Client: A loop tryptophan sits among the helix and strand residues of this site on a Dabb family protein, and my binder is a nanobody.

The target sequence is: MKRKQFIASMFIGAAAGSLLNSCVEPKNKSNHMDTSLSKDTIVHSVYFWLKEGITPEEEKDFLNFFAILGKIEGIKELKYGKPAPTTPRPVVDNSFSYLLLVTFHNMEEINVYETHPEHLAAIEKYKKYWTKVEVKDAILM

The starting nanobody is: QLQLVESGGGLVQAGGSMRLSCAASRNIVGLFMGWHRQAPGKQRELVAKIAAEYIKYADSVKGRFTISRDNTKNTVYLQMNSLKVEDTAVYYCAASPIYAVDYYWGQGTQVTVSS

Here is the predicted structure of the unmutated complex.
């Protein structure tokens, strides 16, 4: 377990640059990807009110909007859902149709997303389905 | 709220060029901006639309018209080349916040293409 073997292992590692993609194992990257609600995460919350009289077919087509958005590069995570059947209270506004929740690592990523051509094209195509949108952006502490 | 002022219209011979400008009263970042036109007796139709790097043209103007924007001047331009008599119309600047369904409209500027 000679000092010579340790030195030889270091040289082999440096010379095996072509194996970087297969053998590299940064544990730190795994930790960051596992903690979706970590400090400094940008949470982009978007509430949609769909048009009155939307049909089941139209609503199914509207969900394709979220699928298109989920393919945009630079998103940390994208989820969507309906209002939860929580106990009614004056401070609870569950009148929306859908929540879209998109997270980013930093301000640069959300700025790229908001101006992304695929994002803008999708909004143009699908905005016929909603009458109101509300956005709340937050940085987790 | 948002006011749009078009300029640059007028009379031009067929085959000629003209540039329209639309100055917005506030920041145009985060807006769809565009041009629509209405010929006598016809419905208003989209000519061109822009938001960031997203651009859309009507088929009738592709290759002849170019939309562009200057965010520092809050202005959108329509460069019109190879003009045809059928391009004669009132041209309206339009703006819509990205998620909004309603448009803000300018007063319009007349473009007349003579043969």
């Amino acid at each position: 377990m000679k000092r010579k073997q340790f030195i030889a292992s270091m040289f082999i590692g440096a010379a095996a640059g072509s194996l970087l993609n297969s053998c590299v194992e940064p544990k730190n990257k795994s930790n960051h990807m596992d903690t979706s609600l970590s400090k400094d995460t940008i949470v982009h919350s978007v509430y949609f009110w769909l048009k009155e009289g939307i049909t089941p077919e139209e609503e199914k087509d509207f969900l394709n909007f979220f699928a298109i958005l989920g393919k945009i590069e630079g998103i940390k995570e994208l989820k969507y859902g309906k209002p939860a059947p929580t106990t009614p209270r004056p401070v609870v506004d569950n009148s929306f149709s859908y929540l879209l929740l998109v997270t980013f690592h930093n301000m640069e990523e959300i700025n790229v997303y908001e101006t992304h051509p695929e994002h803008l094209a999708a909004i143009e195509k699908y905005k016929k389905y909603w009458t109101k949108v509300e956005v709340k952006d937050a940085i987790l502490m | 709220q948002l006011q749009l002022v078009e300029s640059g219209g007028g009379l031009v011979q067929a085959g000629g060029s003209m540039r329209l400008s639309c100055a917005a009263s506030r920041n145009i970042v985060g807006l769809f901006m565009g041009w629509h036109r209405q010929a006598p007796g016809k419905q208003r139709e989209l000519v061109a639309k822009i938001a960031a790097e997203y651009i859309k043209y009507a088929d009738s103007v592709k290759g002849r018209f170019t939309i562009s924007r200057d965010n520092t001047k809050n202005t959108v331009y329509l460069q019109m080349n190879s003009l045809k008599v059928e391009d004669t119309a009132v041209y309206y600047c339009a703006a819509s916040p990205i998620y909004a369904v309603d448009y803000y409209w300018g007063q319009g500027t007349q473009v007349t293409v003579s043969s």

How do they meet?

Consultant: All structures and binding effects here are computed, and none is measured. Numbering is sequential along each chain, without an antibody scheme.

That tryptophan, the target's Trp130, touches Val101 of the binder's CDR3 and forms a backbone hydrogen bond with binder Tyr99. Tyr99 also lies against a hydrophobic target patch of Phe48, Ile123, Val133 and Val135. On the target's helical surface, Leu120 meets binder Phe32, Ala51, Tyr54 and Ile98, while Glu124 forms a salt bridge with binder Lys49.

Client: What does Y99E do?

Consultant: Predicted binding is weaker, so the parent sequence stays. The mutant has no reliable pose, but replacing a ring with a carboxylate probably suits that hydrophobic patch poorly.

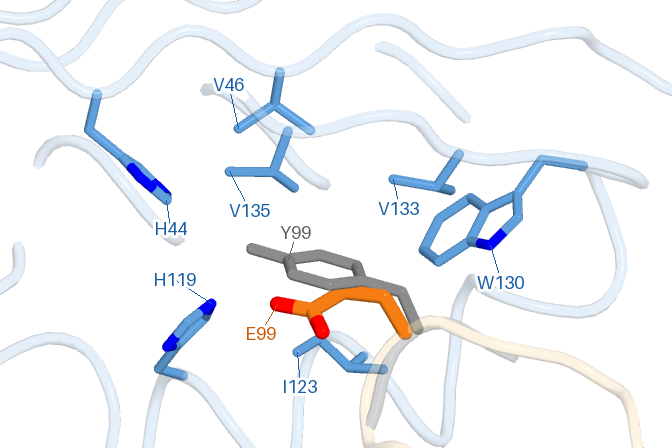
Y99E near target His119, Ile123 and Trp130, with the old side chain gray, the new one orange and target residues blue. Throughout, dashed lines are the polar contacts of just the one model drawn; only those that persist from model to model count as bonds in the text.

Client: And Y54R, in CDR2?

Consultant: That makes predicted binding much weaker. Tyrosine rests on target Leu120 and Ala121, a nonpolar surface that may favor a ring over a flexible, charged chain. The mutant cannot be placed with confidence, so its contacts are unknown.

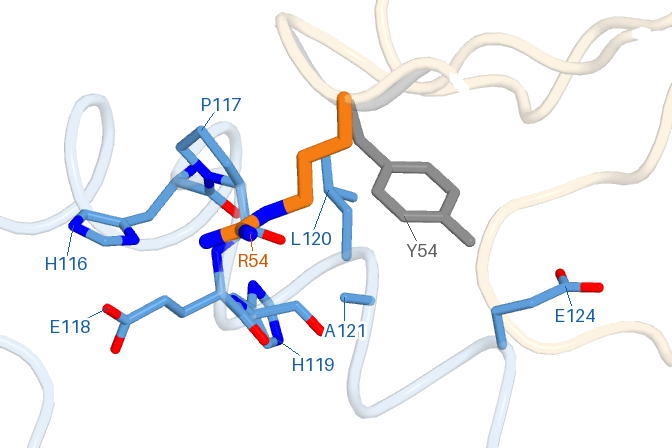
Y54R laid onto the parent's pose, near target Leu120, Ala121 and Glu124.

Client: What about G30R, Y54W and S96H together?

Consultant: Predicted binding is stronger, and this becomes the parent sequence. In CDR1, where glycine has no consistent partner, Arg30 hydrogen-bonds to target Asn111 and forms a salt bridge with Glu114. Trp54 keeps target Leu120 and Ala121 and extends to Glu124. In CDR3, His96 turns a glancing contact with target Lys127 into a hydrogen bond. Any of these could help, but their effects cannot be separated.

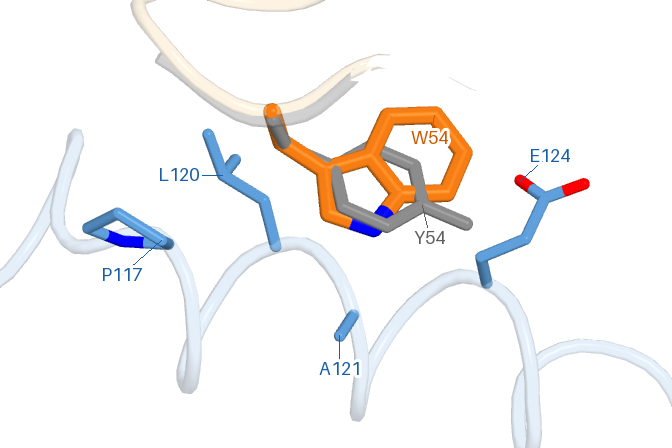
Y54W beside target Leu120, Ala121 and Glu124.

Client: How does K49H with H96A fare?

Consultant: It is much weaker in predicted binding and is dropped. No dependable pose emerges. Shorter, mostly neutral histidine is unlikely to keep Lys49's salt bridge to target Glu124, and alanine's side chain cannot hydrogen-bond to target Lys127. Either loss could matter.

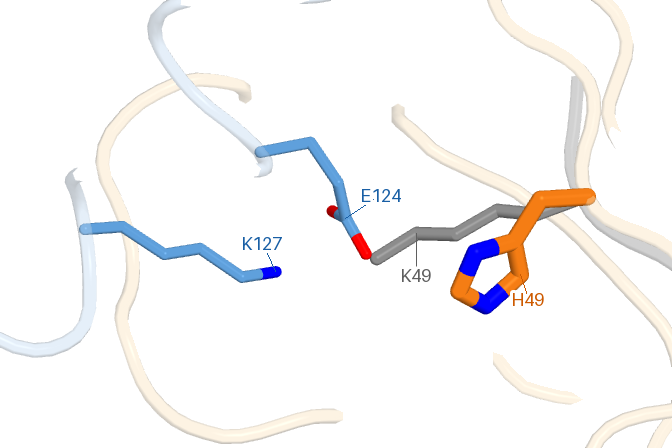
K49H beside target Glu124 and Lys127.

Client: Suppose R30G, A51G and W54Y are combined?

Consultant: Predicted binding becomes far weaker, and the parent sequence stands. The pose is uncertain, but the mutations remove the arginine paired with target Glu114, the methyl group on Leu120 and the larger ring reaching Glu124. The cost may be shared among them.

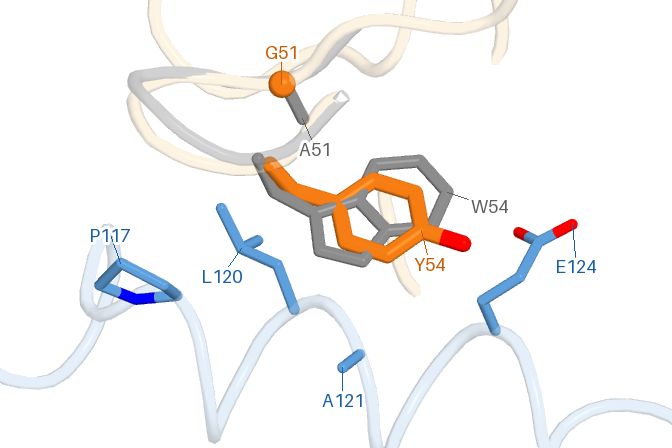
W54Y and A51G laid onto the parent's pose, near target Leu120, Ala121 and Glu124.

Client: What happens with Y99L?

Consultant: Stronger predicted binding makes this the parent sequence. Leucine gives up tyrosine's hydrogen bond to target His119 and its contacts with Val46 and Val135. It keeps Phe48, Ile123, Val133 and the backbone bond, and now nestles against Trp130. A compact, branched hydrophobe seems to fit this patch better.

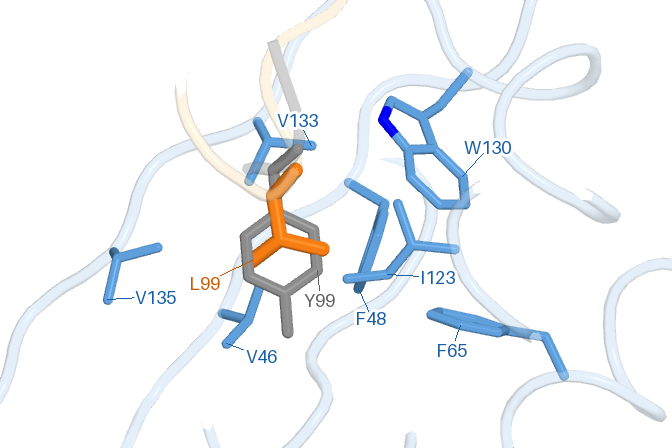
Y99L among target Phe48, Ile123, Trp130 and Val133.

Client: And P97Y, also in CDR3?

Consultant: Predicted binding is stronger, and the mutation is carried forward. Neither residue holds a lasting contact with the target. Binder Arg30 gains packing against target Glu114, but the contacts do not really explain the result.

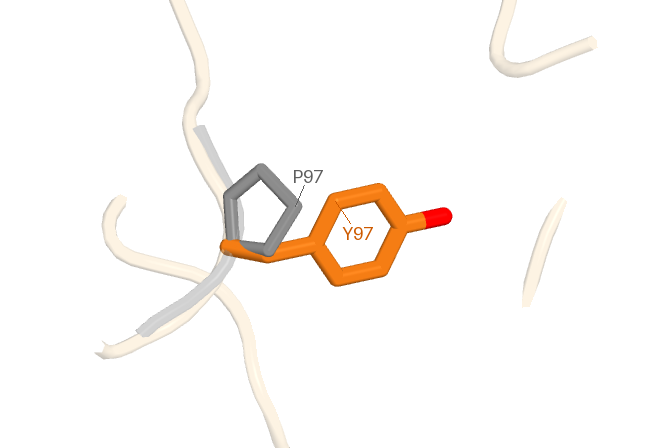
P97Y, with no target residue close enough to be drawn.

Client: What comes of R30K with A100F?

Consultant: The pair weakens predicted binding and is left behind. Lysine preserves the salt bridge to target Glu114 but loses the hydrogen bond to Asn111. Binder Ala100 only grazes target Val133, and phenylalanine finds no stable partner. Arginine's extra hydrogen bonding may matter, though the added ring could also be responsible.

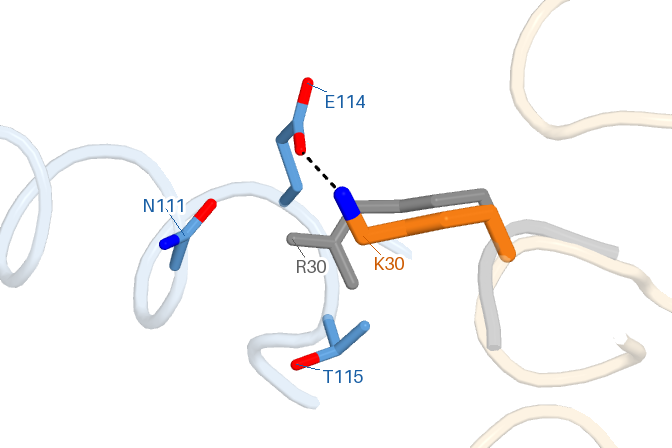
R30K beside target Asn111, Glu114 and Thr115.

Client: How about W54R?

Consultant: Predicted binding is far weaker, so tryptophan stays. Arginine retains target Ala121 but lets go of Leu120 and Glu124, and forms no salt bridge with that glutamate. Together with Y54R, this suggests that a broad ring serves this spot better than a complementary charge.

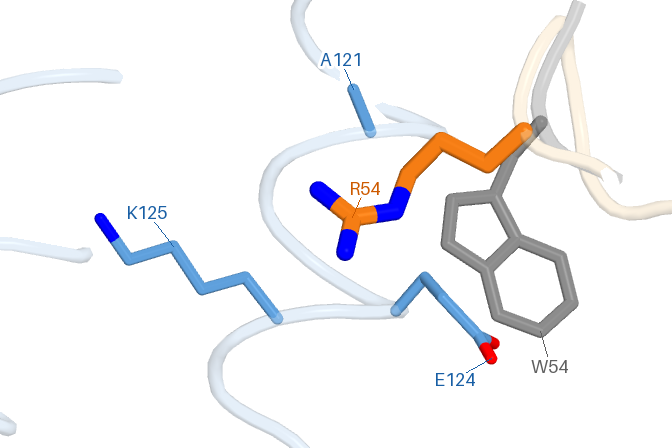
W54R, with the old binder laid onto the new pose, near target Ala121, Glu124 and Lys125.

Client: What do I98Y and A100S do together?

Consultant: They strengthen predicted binding, and both enter the parent sequence. Tyr98 keeps isoleucine's contact with target Leu120 and also reaches Glu114, while Ser100 merely brushes target Val133, as alanine does. Binder His96 gains a hydrogen bond to target Glu124, although Arg30 loses packing with target Thr115 and Leu99 with Trp130. Tyrosine's reach is a plausible contributor, but this mutant does not isolate it.

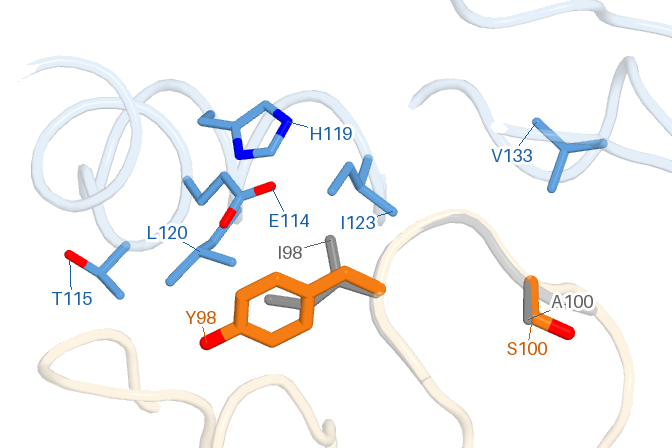
I98Y and A100S near target Glu114, Leu120 and Val133.

Client: What is the effect of L99V?

Consultant: Predicted binding is weaker, and leucine remains. Valine keeps target Ile123, Val133 and the backbone bond to Trp130, but loses Val46 and Phe48. It is probably too short to span the patch.

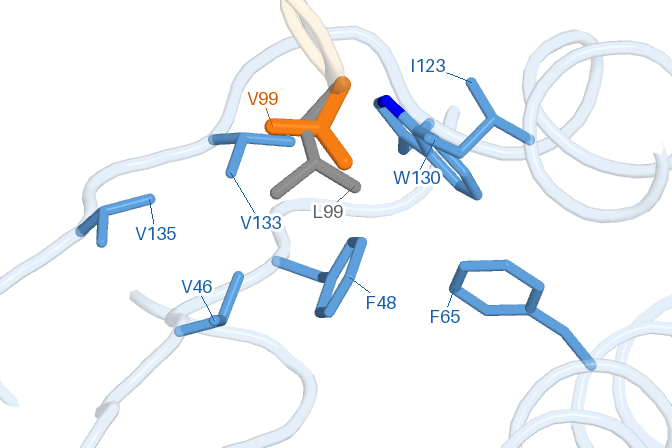
L99V among target Val46, Phe48, Ile123 and Val133.

Client: And L99F?

Consultant: This also gives weaker predicted binding and is not kept. The ring adds target Phe65, His119 and Trp130 as packing partners but loses Val46. Elsewhere, binder Phe32 and His96 lose contacts with target Glu124, and Arg30 its packing on Glu114. The extra bulk may shift the binder, trading contacts elsewhere for local ones.

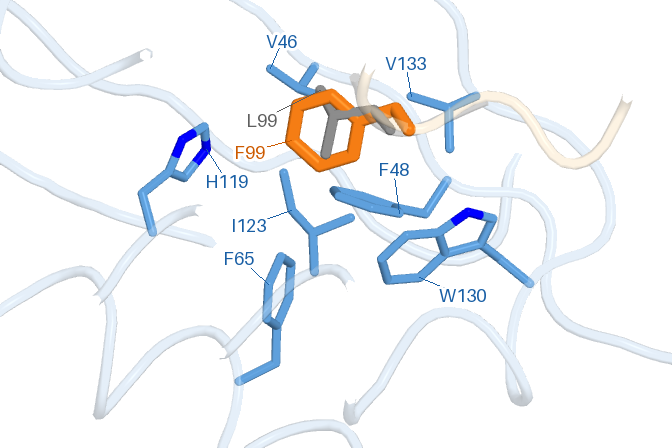
L99F among target Phe48, Phe65, His119 and Trp130.

Client: What about L99W with V101W?

Consultant: Predicted binding is much weaker, so neither is retained. Trp99 keeps leucine's partners and adds packing with target Phe65 and Trp130. Trp101 keeps target Thr131, lies against Lys127 and Trp130, and hydrogen-bonds to their backbones, while binder His96 loses its packing against Lys127. These contacts do not account for so large a drop, though crowding is possible.

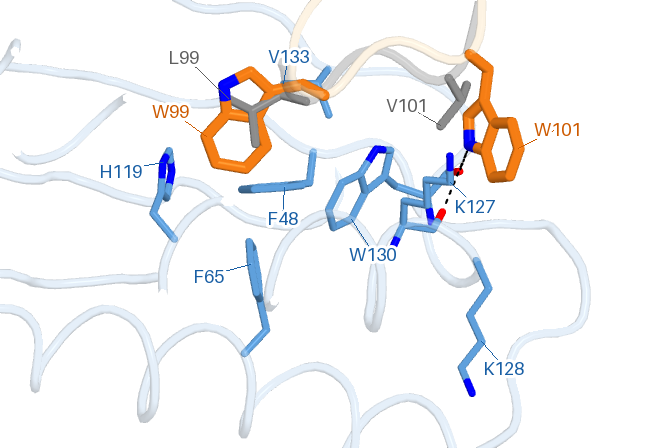
L99W and V101W near target Phe48, Phe65, Lys127 and Trp130.

Client: How does F32E, in CDR1, turn out?

Consultant: It leaves predicted binding far weaker, and the parent sequence is unchanged. Phenylalanine covers target Leu120, Ile123 and Glu124. Glutamate loses that packing and puts its negative charge near Glu124, which also loses its packing with binder Lys49 and its hydrogen bond with His96. New salt bridges, from Glu32 to target Lys127 and binder Lys56 to Glu124, apparently cannot compensate.

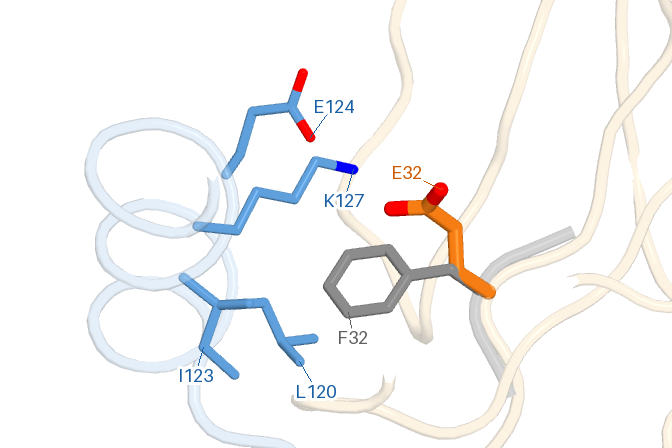
F32E beside target Leu120, Ile123, Glu124 and Lys127.

Client: And Y98S?

Consultant: Predicted binding is weaker, so tyrosine is kept. Serine loses target Glu114 and Leu120 and only skims Ile123. Binder Arg30, Phe32 and His96 lose contacts too, although Lys56 and Leu99 gain some. The ring probably supports its neighbors as well as covering the target.

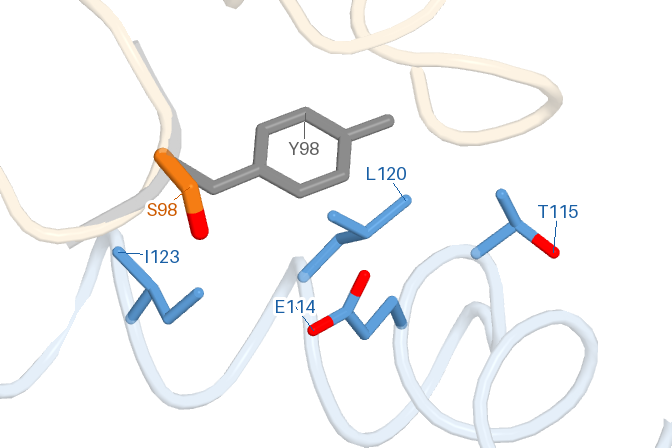
Y98S near target Glu114, Leu120 and Ile123.

Client: Which design is best overall?

Consultant: The one carrying G30R, Y54W, S96H, P97Y, I98Y, Y99L and A100S. Its predicted binding is far stronger than the starting nanobody's, and its interface is modelled with confidence.

Its sequence is: QLQLVESGGGLVQAGGSMRLSCAASRNIVRLFMGWHRQAPGKQRELVAKIAAEWIKYADSVKGRFTISRDNTKNTVYLQMNSLKVEDTAVYYCAAHYYLSVDYYWGQGTQVTVSS

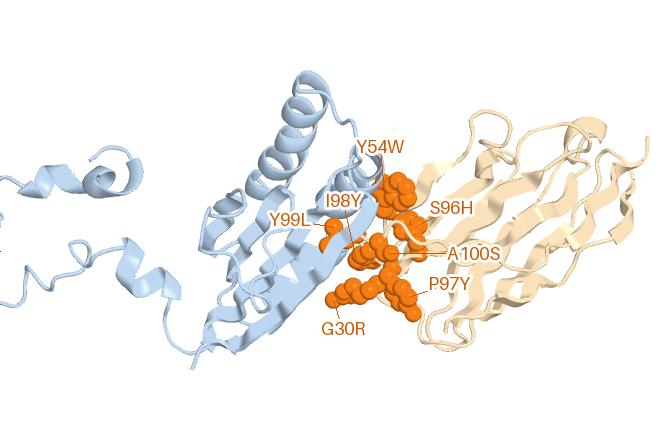
The final complex, with the target pale blue, the binder pale orange and side chains that differ from the start as orange spheres.

Client: So what does this target want from a binder?

Consultant: The predictions favor aromatic rings around target Leu120, supplied by binder Phe32, Trp54 and Tyr98. At binder position 99 they favor a medium-sized hydrophobe, with leucine spanning target Val46, Phe48, Ile123 and Val133. Tyr97 is favored too, for unclear reasons.

The preferred designs also pair binder Arg30 with target Asn111 and Glu114, Lys49 with Glu124, and His96 with Glu124 and Lys127, though support for these polar residues comes only from combined mutations.

The predictions argue against glutamate at binder positions 32 and 99, arginine at 54, and shrinking 98 to serine or 99 to valine. They also disfavor a bulky ring at 99, even when it touches more of the target.